User: The target is a barstar (barnase inhibitor) domain-containing protein from Eubacteriales.

Target sequence: MEEKKTITLDLTDCKYLGELHERIRTAFDFPEWYGANLDAFWDLLSSECDADEVILTGVNTMPEELRKYMSDIYKILDRKTAERENYSRIYADIKPFSYKIEF

Starting nanobody, numbered sequentially along its chain: EVQLVESGGGLVQPGRSLTLSCAASGSTSKNGGMGWYRQAPGKQRELVAAISGDRTFYADSVKGRFTISRDNAKNSIYLQMNSLRPEDTALYYCARPKGYYSLKFYWGQGTQVTVSS

Here is the predicted structure of the unmutated complex.
């Protein structure tokens, strides 16, 4: 039996960029040396994240500037989804990845 | 850590054959996928063939001419390249995914295949 691993990233009442990245670090179980920027997020998401699905909650509670920043986070999640879908067709042991936003 | 060593490249005339070999060492999984990729000058690296479990994959440009095979006892894969064409000229790399969730690969150093008159 295969088990689906799901991570929930709860952004309810997240107001600051540093806080956003700390919630990312905690939810994804990234190491303490996580660089807290988009490049660091992609690097660890692409190499260290073993989740099959990410659920984001509370995004609608965030300030406008942080919601605009989230579009770059979504682009990075989209990249992992697309690349892992491509590889899963070729390599039998690679599974698809997805994410969804719950408002 | 995994180390990959390619061999078998060379200069051959069009229409001839070559066999490439890739030996894997280090921490390897018994059914993990491995593949052959190639990169011609000025072009992007492209997948040529892969073997993963009982599944094989071939790029359209090599179907019917190239055959990938595996020897699990030697932790090796092979690429039999028949009916070689000048457009097959490239640096050929062996590669292996680092894990089922990783988008990173282990790569070999590459072995050059040149098809020319």
């Amino acid at each position: 039996m295969e088990e689906k691993k799901t991570i929930t990233l709860d952004l309810t009442d997240c107001k600051y960029l540093g806080e956003l990245h700390e919630r990312i670090r905690t939810a994804f179980d990234f190491p303490e040396w996580y660089g807290a920027n988009l490049d660091a997020f992609w690097d660890l998401l692409s190499s260290e994240c073993d989740a099959d699905e990410v659920i984001l909650t509370g995004v609608n509670t965030m300030p406008e500037e942080l919601r605009k920043y989230m579009s770059d986070i979504y682009k990075i999640l989209d990249r992992k989804t697309a690349e892992r879908e491509n590889y899963s067709r070729i390599y039998a042991d690679i599974k698809p990845f997805s994410y969804k936003i719950e408002f | 850590e995994v180390q990959l060593v390619e061999s078998g490249g060379g200069l051959v005339q069009p229409g001839r054959s070559l066999t490439l070999s890739c030996a894997a060492s280090g921490s390897t999984s018994k059914n993990g996928g491995m593949g052959w990729y190639r990169q011609a000058p000025g072009k992007q690296r492209e997948l040529v063939a892969a073997i993963s479990g009982d599944r094989t994959f071939y790029a359209d440009s090599v179907k019917g001419r190239f055959t990938i095979s595996r020897d699990n006892a030697k932790n090796s894969i092979y690429l039999q390249m028949n009916s070689l064409r000048p457009e097959d000229t490239a640096l050929y790399y062996c590669a292996r995914p680092k894990g089922y969730y990783s988008l990173k690969f282990y790569w070999g150093q590459g072995t050059q295949v040149t098809v020319s008159s």

All structures and binding effects here are computed predictions, not experimental measurements.

What does Arg55His + Tyr101Asn do to the nanobody?

Advisor: The pair is predicted to be beneficial and becomes the running best. In CDR3, Tyr101 lies against target Glu48, Cys49 and Asp50, whereas the smaller Asn101 hydrogen-bonds to target Asp52 and the backbone of Asp50 and Lys95. In CDR2, His55 bonds to the target backbone at Arg89 and Ile90 instead of Ser88 and Arg89. A compact amide may suit the charged patch around target Asp50, but neither replacement can take the credit alone.

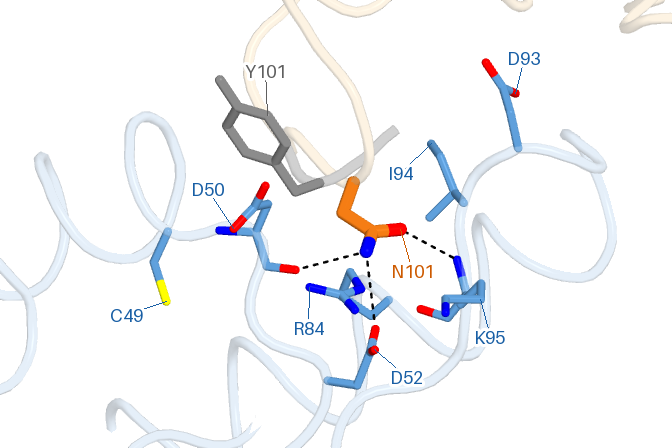
Tyr101Asn, with the old side chain gray, the new one orange, and target residues including Asp50, Asp52 and Lys95 blue. These views use one predicted model apiece and draw its polar contacts as dashes; the text goes by what most predictions agree on, which may be fewer bonds.

User: What about Gly32Tyr + Gly33Ala + Phe105Trp?

Advisor: This design is predicted to bind far worse, and it has no reliable placement on the target. In the running best, both CDR1 glycines sit by target Asp93, and Phe105 rests against target Tyr87 and Tyr91. Every replacement adds bulk, so crowding is a possible cause.

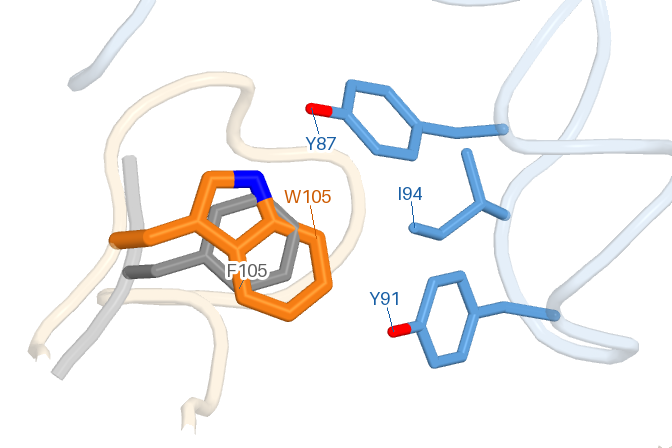
Phe105Trp beside target Tyr87, Tyr91 and Ile94.

User: And His55Tyr alone?

Advisor: It is predicted to bind better, so Tyr55 joins the running best. Like histidine, tyrosine touches target Ala92 and bonds to the Arg89 backbone. The bond to target Ile90 disappears, as does that between binder Asn101 and target Asp52, so the contacts do not explain the gain.

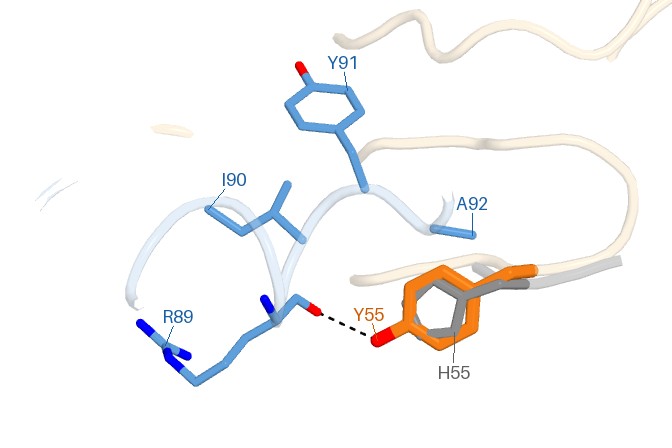
His55Tyr with target Arg89, Ile90, Tyr91 and Ala92.

User: How does Ser102Ile fare?

Advisor: The replacement is predicted to be deleterious, so serine stays. Ser102 in CDR3 only grazes the target, while isoleucine presses against target Ser47, Glu48 and Asp50. Binder Asn101 regains its bond to target Asp52, but binder Lys104 loses a salt bridge with target Asp43. Covering acidic groups with hydrocarbon may cost more than the added packing returns.

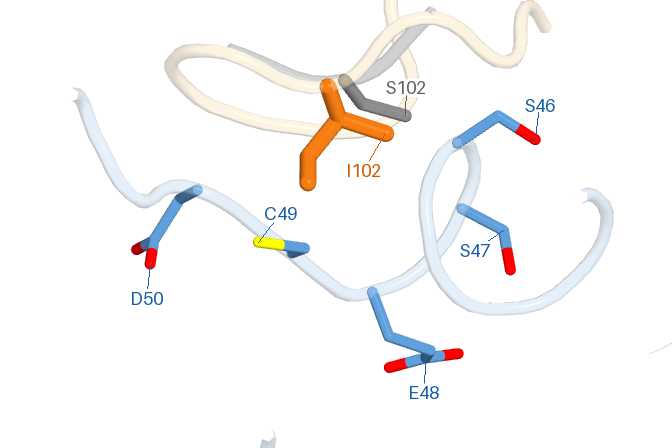
Ser102Ile near target Ser47, Glu48 and Asp50.

User: What happens with Phe57Val + Asn101Gln + Ser102Arg?

Advisor: The combination is predicted to be strongly deleterious, with no dependable bound arrangement. Valine shrinks a CDR2 side chain that covers target Arg89 and Ile90, glutamine lengthens the amide beside target Asp50, and arginine adds bulk and charge next door. Any of these could be responsible.

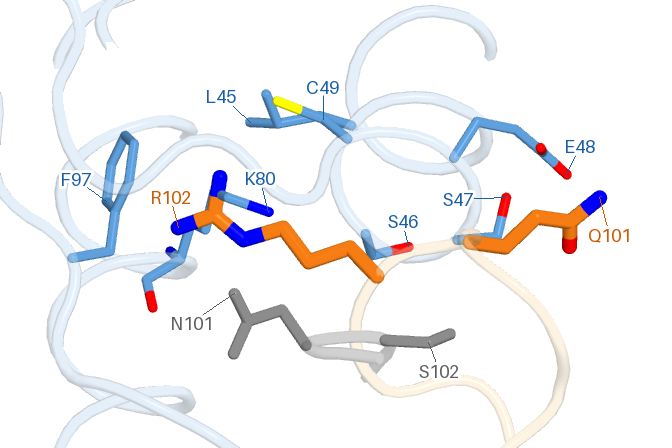
Asn101Gln + Ser102Arg laid onto the earlier design's pose, with target Ser46, Ser47, Glu48 and Lys80.

User: What is the effect of Tyr55Lys + Pro97Thr + Tyr100Pro?

Advisor: This design is predicted to bind better, and all three replacements carry forward. Lys55 gives up tyrosine's bond to the target Arg89 backbone. In CDR3, Thr97 keeps target Tyr91 but leaves Ile94, and Pro100 sheds tyrosine's packing against target Asp93 and Lys95. Binder Asn101 gains a hydrogen bond to target Asp50. Since contacts are mostly lost, the benefit may come from loop shape: moving a proline changes where the backbone is rigid.

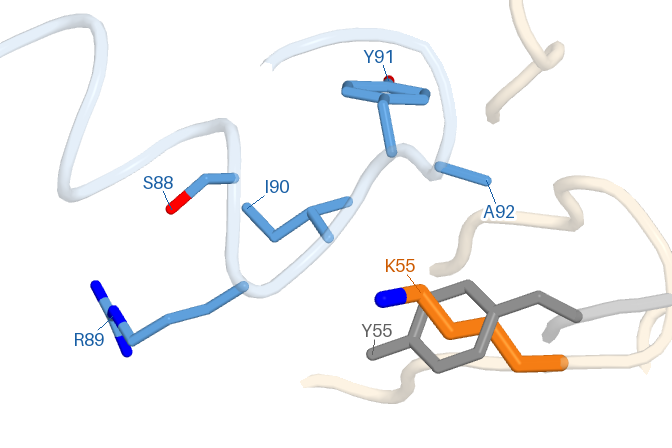
Tyr55Lys alongside target Ser88 through Ala92.

User: How about Ser102Ile + Leu103Ile?

Advisor: Together they are predicted to be neutral, leaving the running best unchanged. Ile102 again meets target Ser47, Glu48 and Asp50. In CDR3, Ile103 retains leucine's contacts with target Glu83, Arg84 and Tyr87 and adds Ile94, but loses Lys80 and the backbone bond to Ser46. Gains and losses may offset each other.

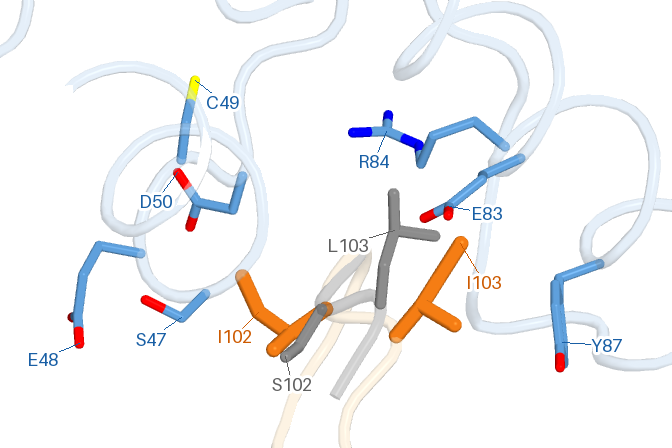
Ser102Ile + Leu103Ile among target Ser47, Glu48, Asp50, Glu83, Arg84 and Tyr87.

User: And Gly32Leu + Asn101Gly + Ser102Arg?

Advisor: That design is predicted to bind far worse. Arg102 makes a salt bridge with target Glu48, and Leu32 hardly engages the target. Gly101 forfeits asparagine's bonds to target Asp50 and Lys95, while binder Leu103 slips off target Tyr87. Removing the amide and loosening the loop plausibly outweigh the new charge pair.

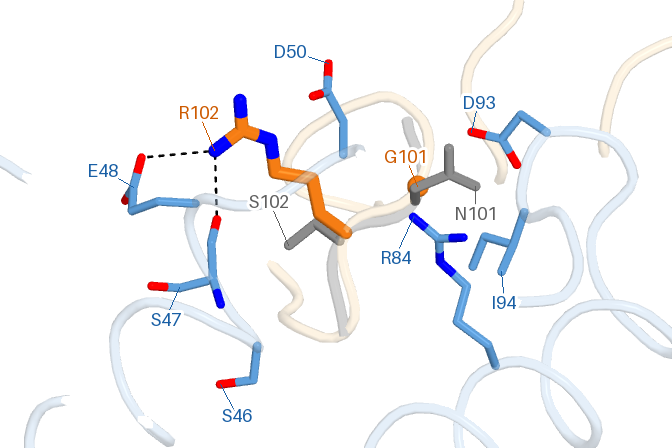
Asn101Gly + Ser102Arg with target Glu48, Asp50, Arg84 and Asp93.

User: What does Ser52Ala + Thr97Val + Lys104Ser give?

Advisor: It is predicted to be strongly deleterious. Ala52 in CDR2 lacks serine's bond to the target Ala92 backbone, and Ser104 in CDR3 cannot form lysine's salt bridge with target Asp43. Val97 still touches target Tyr91, but binder Asn101 loses bonds to target Asp50 and Asp93. The combined loss of polar contacts is a likely cause.

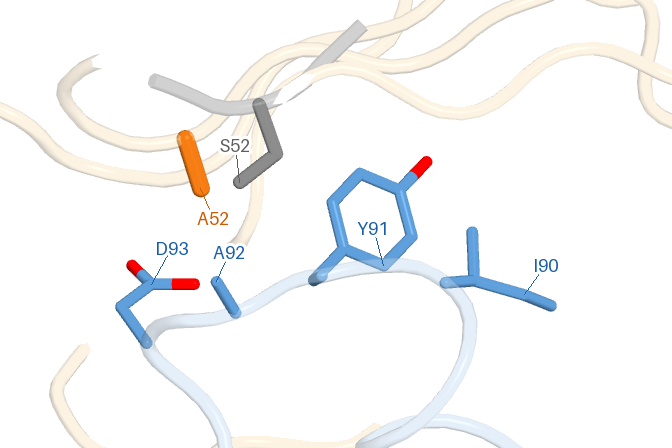
Ser52Ala next to target Tyr91, Ala92 and Asp93.

User: What about Leu103Ile by itself?

Advisor: Alone, it is predicted to bind far worse. Isoleucine keeps the backbone bond to target Ser46 and most of leucine's neighbors, exchanging target Lys80 for Trp42. Branching closer to the backbone may fit this site poorly, but any such penalty depends on context, since the pairing with Ser102Ile is predicted to be neutral. The contacts do not account for so large a drop.

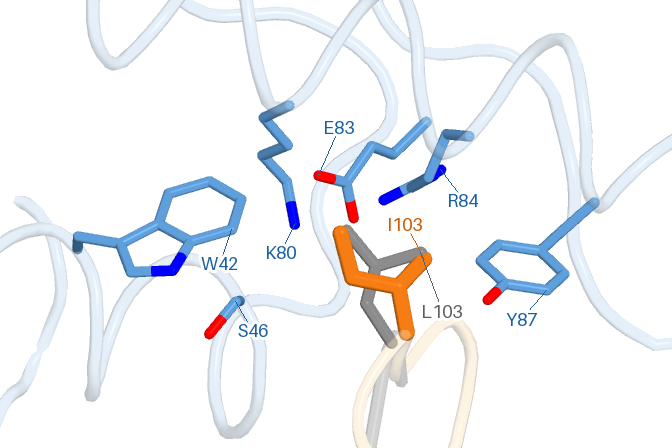
Leu103Ile amid target Trp42, Ser46, Lys80, Glu83, Arg84 and Tyr87.

User: How does Phe57Met + Lys104Tyr + Phe105Met compare?

Advisor: The set is predicted to be neutral and is not kept. Met57 preserves contact with target Ile90, and Met105 holds target Tyr91 but not Tyr87. Tyr104 loses the salt bridge to target Asp43, while binder Lys98 gains one with target Glu48, which may compensate.

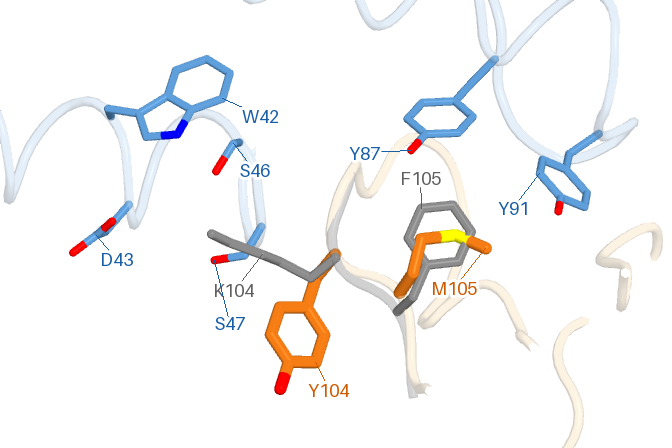
Lys104Tyr + Phe105Met with target Asp43, Ser47, Tyr87 and Tyr91.

User: And Ser102Ile + Lys104Arg?

Advisor: This pair is predicted to bind worse. Arg104 stays positive but pairs with target Glu83 instead of Asp43 and hydrogen-bonds to Ser46. Ile102 lies along target Ser47 through Asp50, and binder Leu103 loses its hold on target Ser46. The new contacts seem to come at the expense of the loop's existing fit.

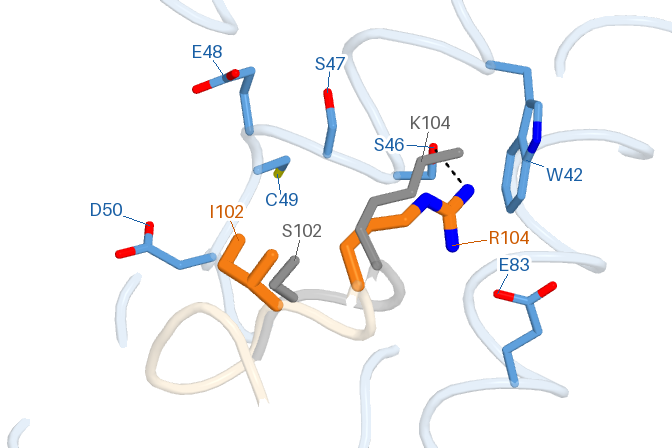
Ser102Ile + Lys104Arg near target Ser46, Glu48, Asp50 and Glu83.

User: What comes of Leu103Ile + Lys104Arg?

Advisor: The effect is predicted to be strongly deleterious. Ile103 loses target Ser46 and Lys80, while Arg104 bonds to target Ser46 but forms no salt bridge. Binder Asn101 trades a bond to target Asp50 for one to Asp52. Unlike Ser102Ile, Lys104Arg does not appear to offset Leu103Ile.

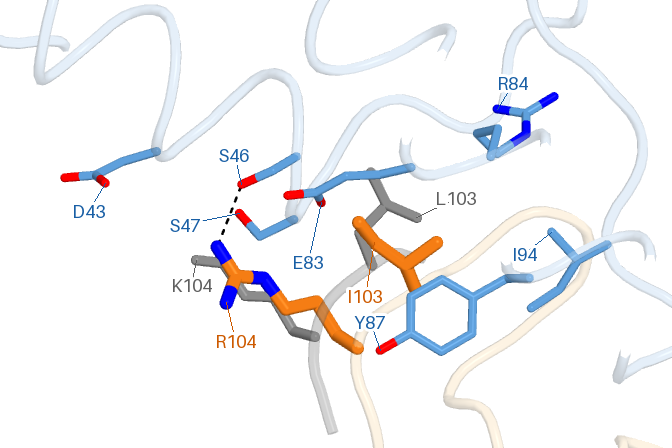
Leu103Ile + Lys104Arg with target Asp43, Ser46, Glu83 and Tyr87.

User: What about Met34Asp + Ala50Ser + Asn101Asp?

Advisor: The design is predicted to bind far worse, and its position on the target is uncertain. Asp101 would bring negative charge near target Asp50, Asp52 and Asp93, so repulsion is plausible. The other replacements, in CDR1 and CDR2, would put polar groups near the ring of target Tyr91 and may also contribute.

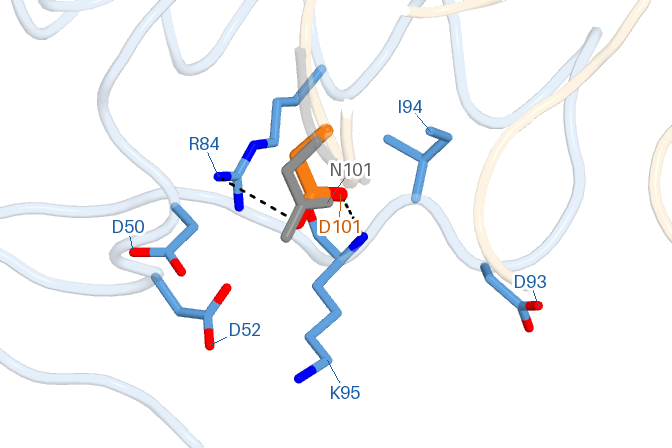
Asn101Asp beside target Asp50, Asp52, Arg84 and Asp93.

User: How does Gly32Leu + Lys55Arg + Asn101Tyr do?

Advisor: These replacements are predicted to be strongly deleterious. Arg55 recovers its original bonds to the target backbone at Ser88 and Arg89, and Leu32 merely brushes target Asp93. Tyr101 leans on target Cys49 and Asp50 and bonds through its backbone to Arg84, but lacks asparagine's network with target Asp50, Asp93 and Lys95, which may matter more.

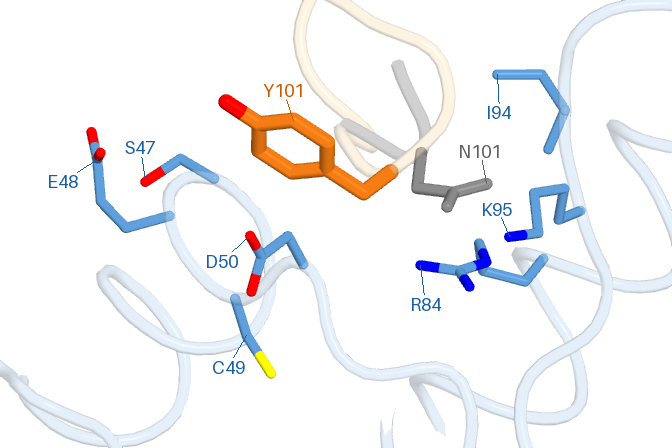
Asn101Tyr with target Cys49, Asp50, Arg84 and Lys95.

User: And Lys55Arg + Asn101Tyr, leaving Gly32 alone?

Advisor: It too is predicted to bind far worse, so the drop does not require Leu32. Arg55 makes the same backbone bonds, and Tyr101 bonds to target Arg84 and Lys95, but asparagine's bonds to target Asp50 and Asp93 are still missing. This points toward the value of Asn101, though Lys55Arg may share the blame.

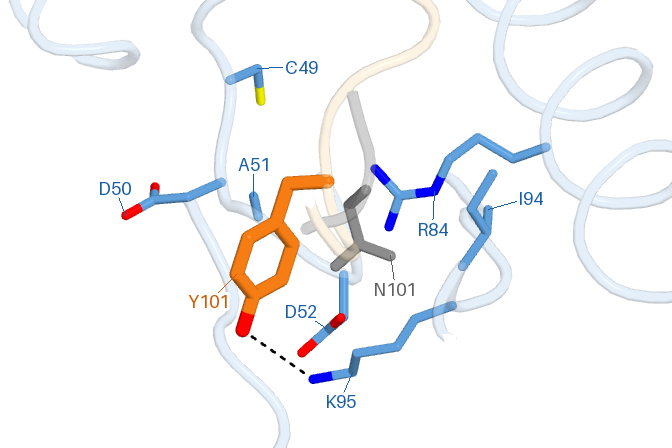
Asn101Tyr near target Asp50, Asp52, Arg84 and Lys95.

User: What does Ser102Asn change?

Advisor: The replacement is predicted to be neutral, and serine remains. Asn102 comes closer to target Ser47 and bonds to its backbone, while binder Asn101 loses its bond to the target Asp50 backbone. That looks like an even trade.

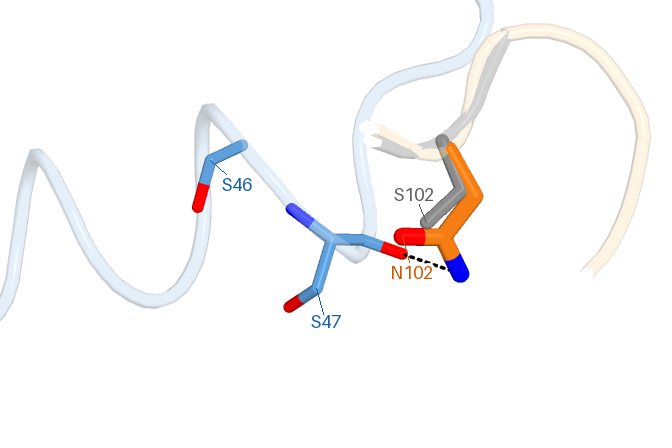
Ser102Asn beside target Ser46 and Ser47.

User: And Met34Thr?

Advisor: It is predicted to bind about as well as the running best and is not adopted. Both methionine and threonine at this CDR1 position only skim target Tyr91, so there is probably little to gain or lose.

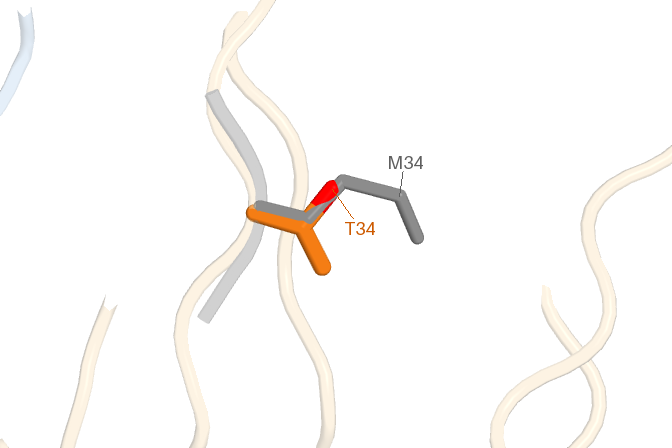
Met34Thr, with no target residue close enough to be drawn.

User: What happens with Lys30Pro + Lys104Asn + Phe105Met?

Advisor: This design is predicted to bind far worse. Asn104 loses the salt bridge to target Asp43, and Met105 loses target Tyr87. Similar losses are tolerated in Phe57Met + Lys104Tyr + Phe105Met, but here no substitute salt bridge appears. Binder position 30 has no lasting target contact either way, though proline could reshape CDR1.

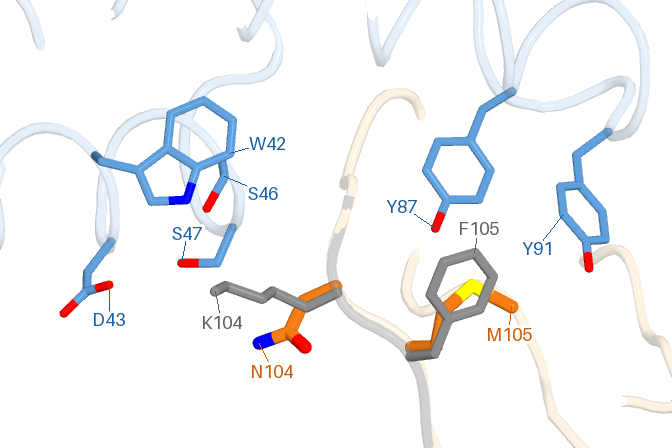
Lys104Asn + Phe105Met with target Asp43, Ser47, Tyr87 and Tyr91.

User: Which design is best overall?

Advisor: The one carrying Arg55Lys + Pro97Thr + Tyr100Pro + Tyr101Asn. It is predicted to bind far better than the start, with a confidently modeled interface.

Its sequence: EVQLVESGGGLVQPGRSLTLSCAASGSTSKNGGMGWYRQAPGKQRELVAAISGDKTFYADSVKGRFTISRDNAKNSIYLQMNSLRPEDTALYYCARTKGPNSLKFYWGQGTQVTVSS

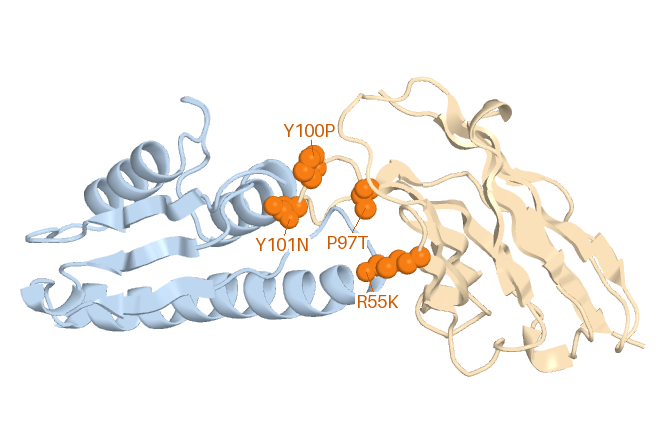
The whole final complex, with the target pale blue, the binder pale orange, and side chains that differ from the start as orange spheres.

User: What does this target want from a binder?

Advisor: The predictions favor a CDR3 with a short, neutral amide at 101, bonding to target Asp50, Asp93 and Lys95. They favor leucine at 103, between target Ser46 and the helix bearing Lys80 to Tyr87, and lysine at 104 facing target Asp43, although a salt bridge elsewhere may stand in for it.

Around target Tyr87, Ile90 and Tyr91, the favored surface is largely nonpolar, formed by binder Ala50, Phe57, Thr97, Phe105 and framework Leu47. Hydroxyl-bearing residues complete it: framework Tyr37 bonds to target Tyr91, and binder Ser52 to the target Ala92 backbone. Binder position 55 needs no direct hydrogen bond, and 102 does well staying small and polar.

The predictions argue against isoleucine alone at binder 102 or 103. On evidence from combined replacements only, they also disfavor replacing Asn101, enlarging Gly32 or Gly33, removing the Ser52 hydroxyl, or putting arginine or a short polar residue at 104. Extra contacts do not by themselves improve predicted binding, and preserving the fit of CDR3 appears to count for more.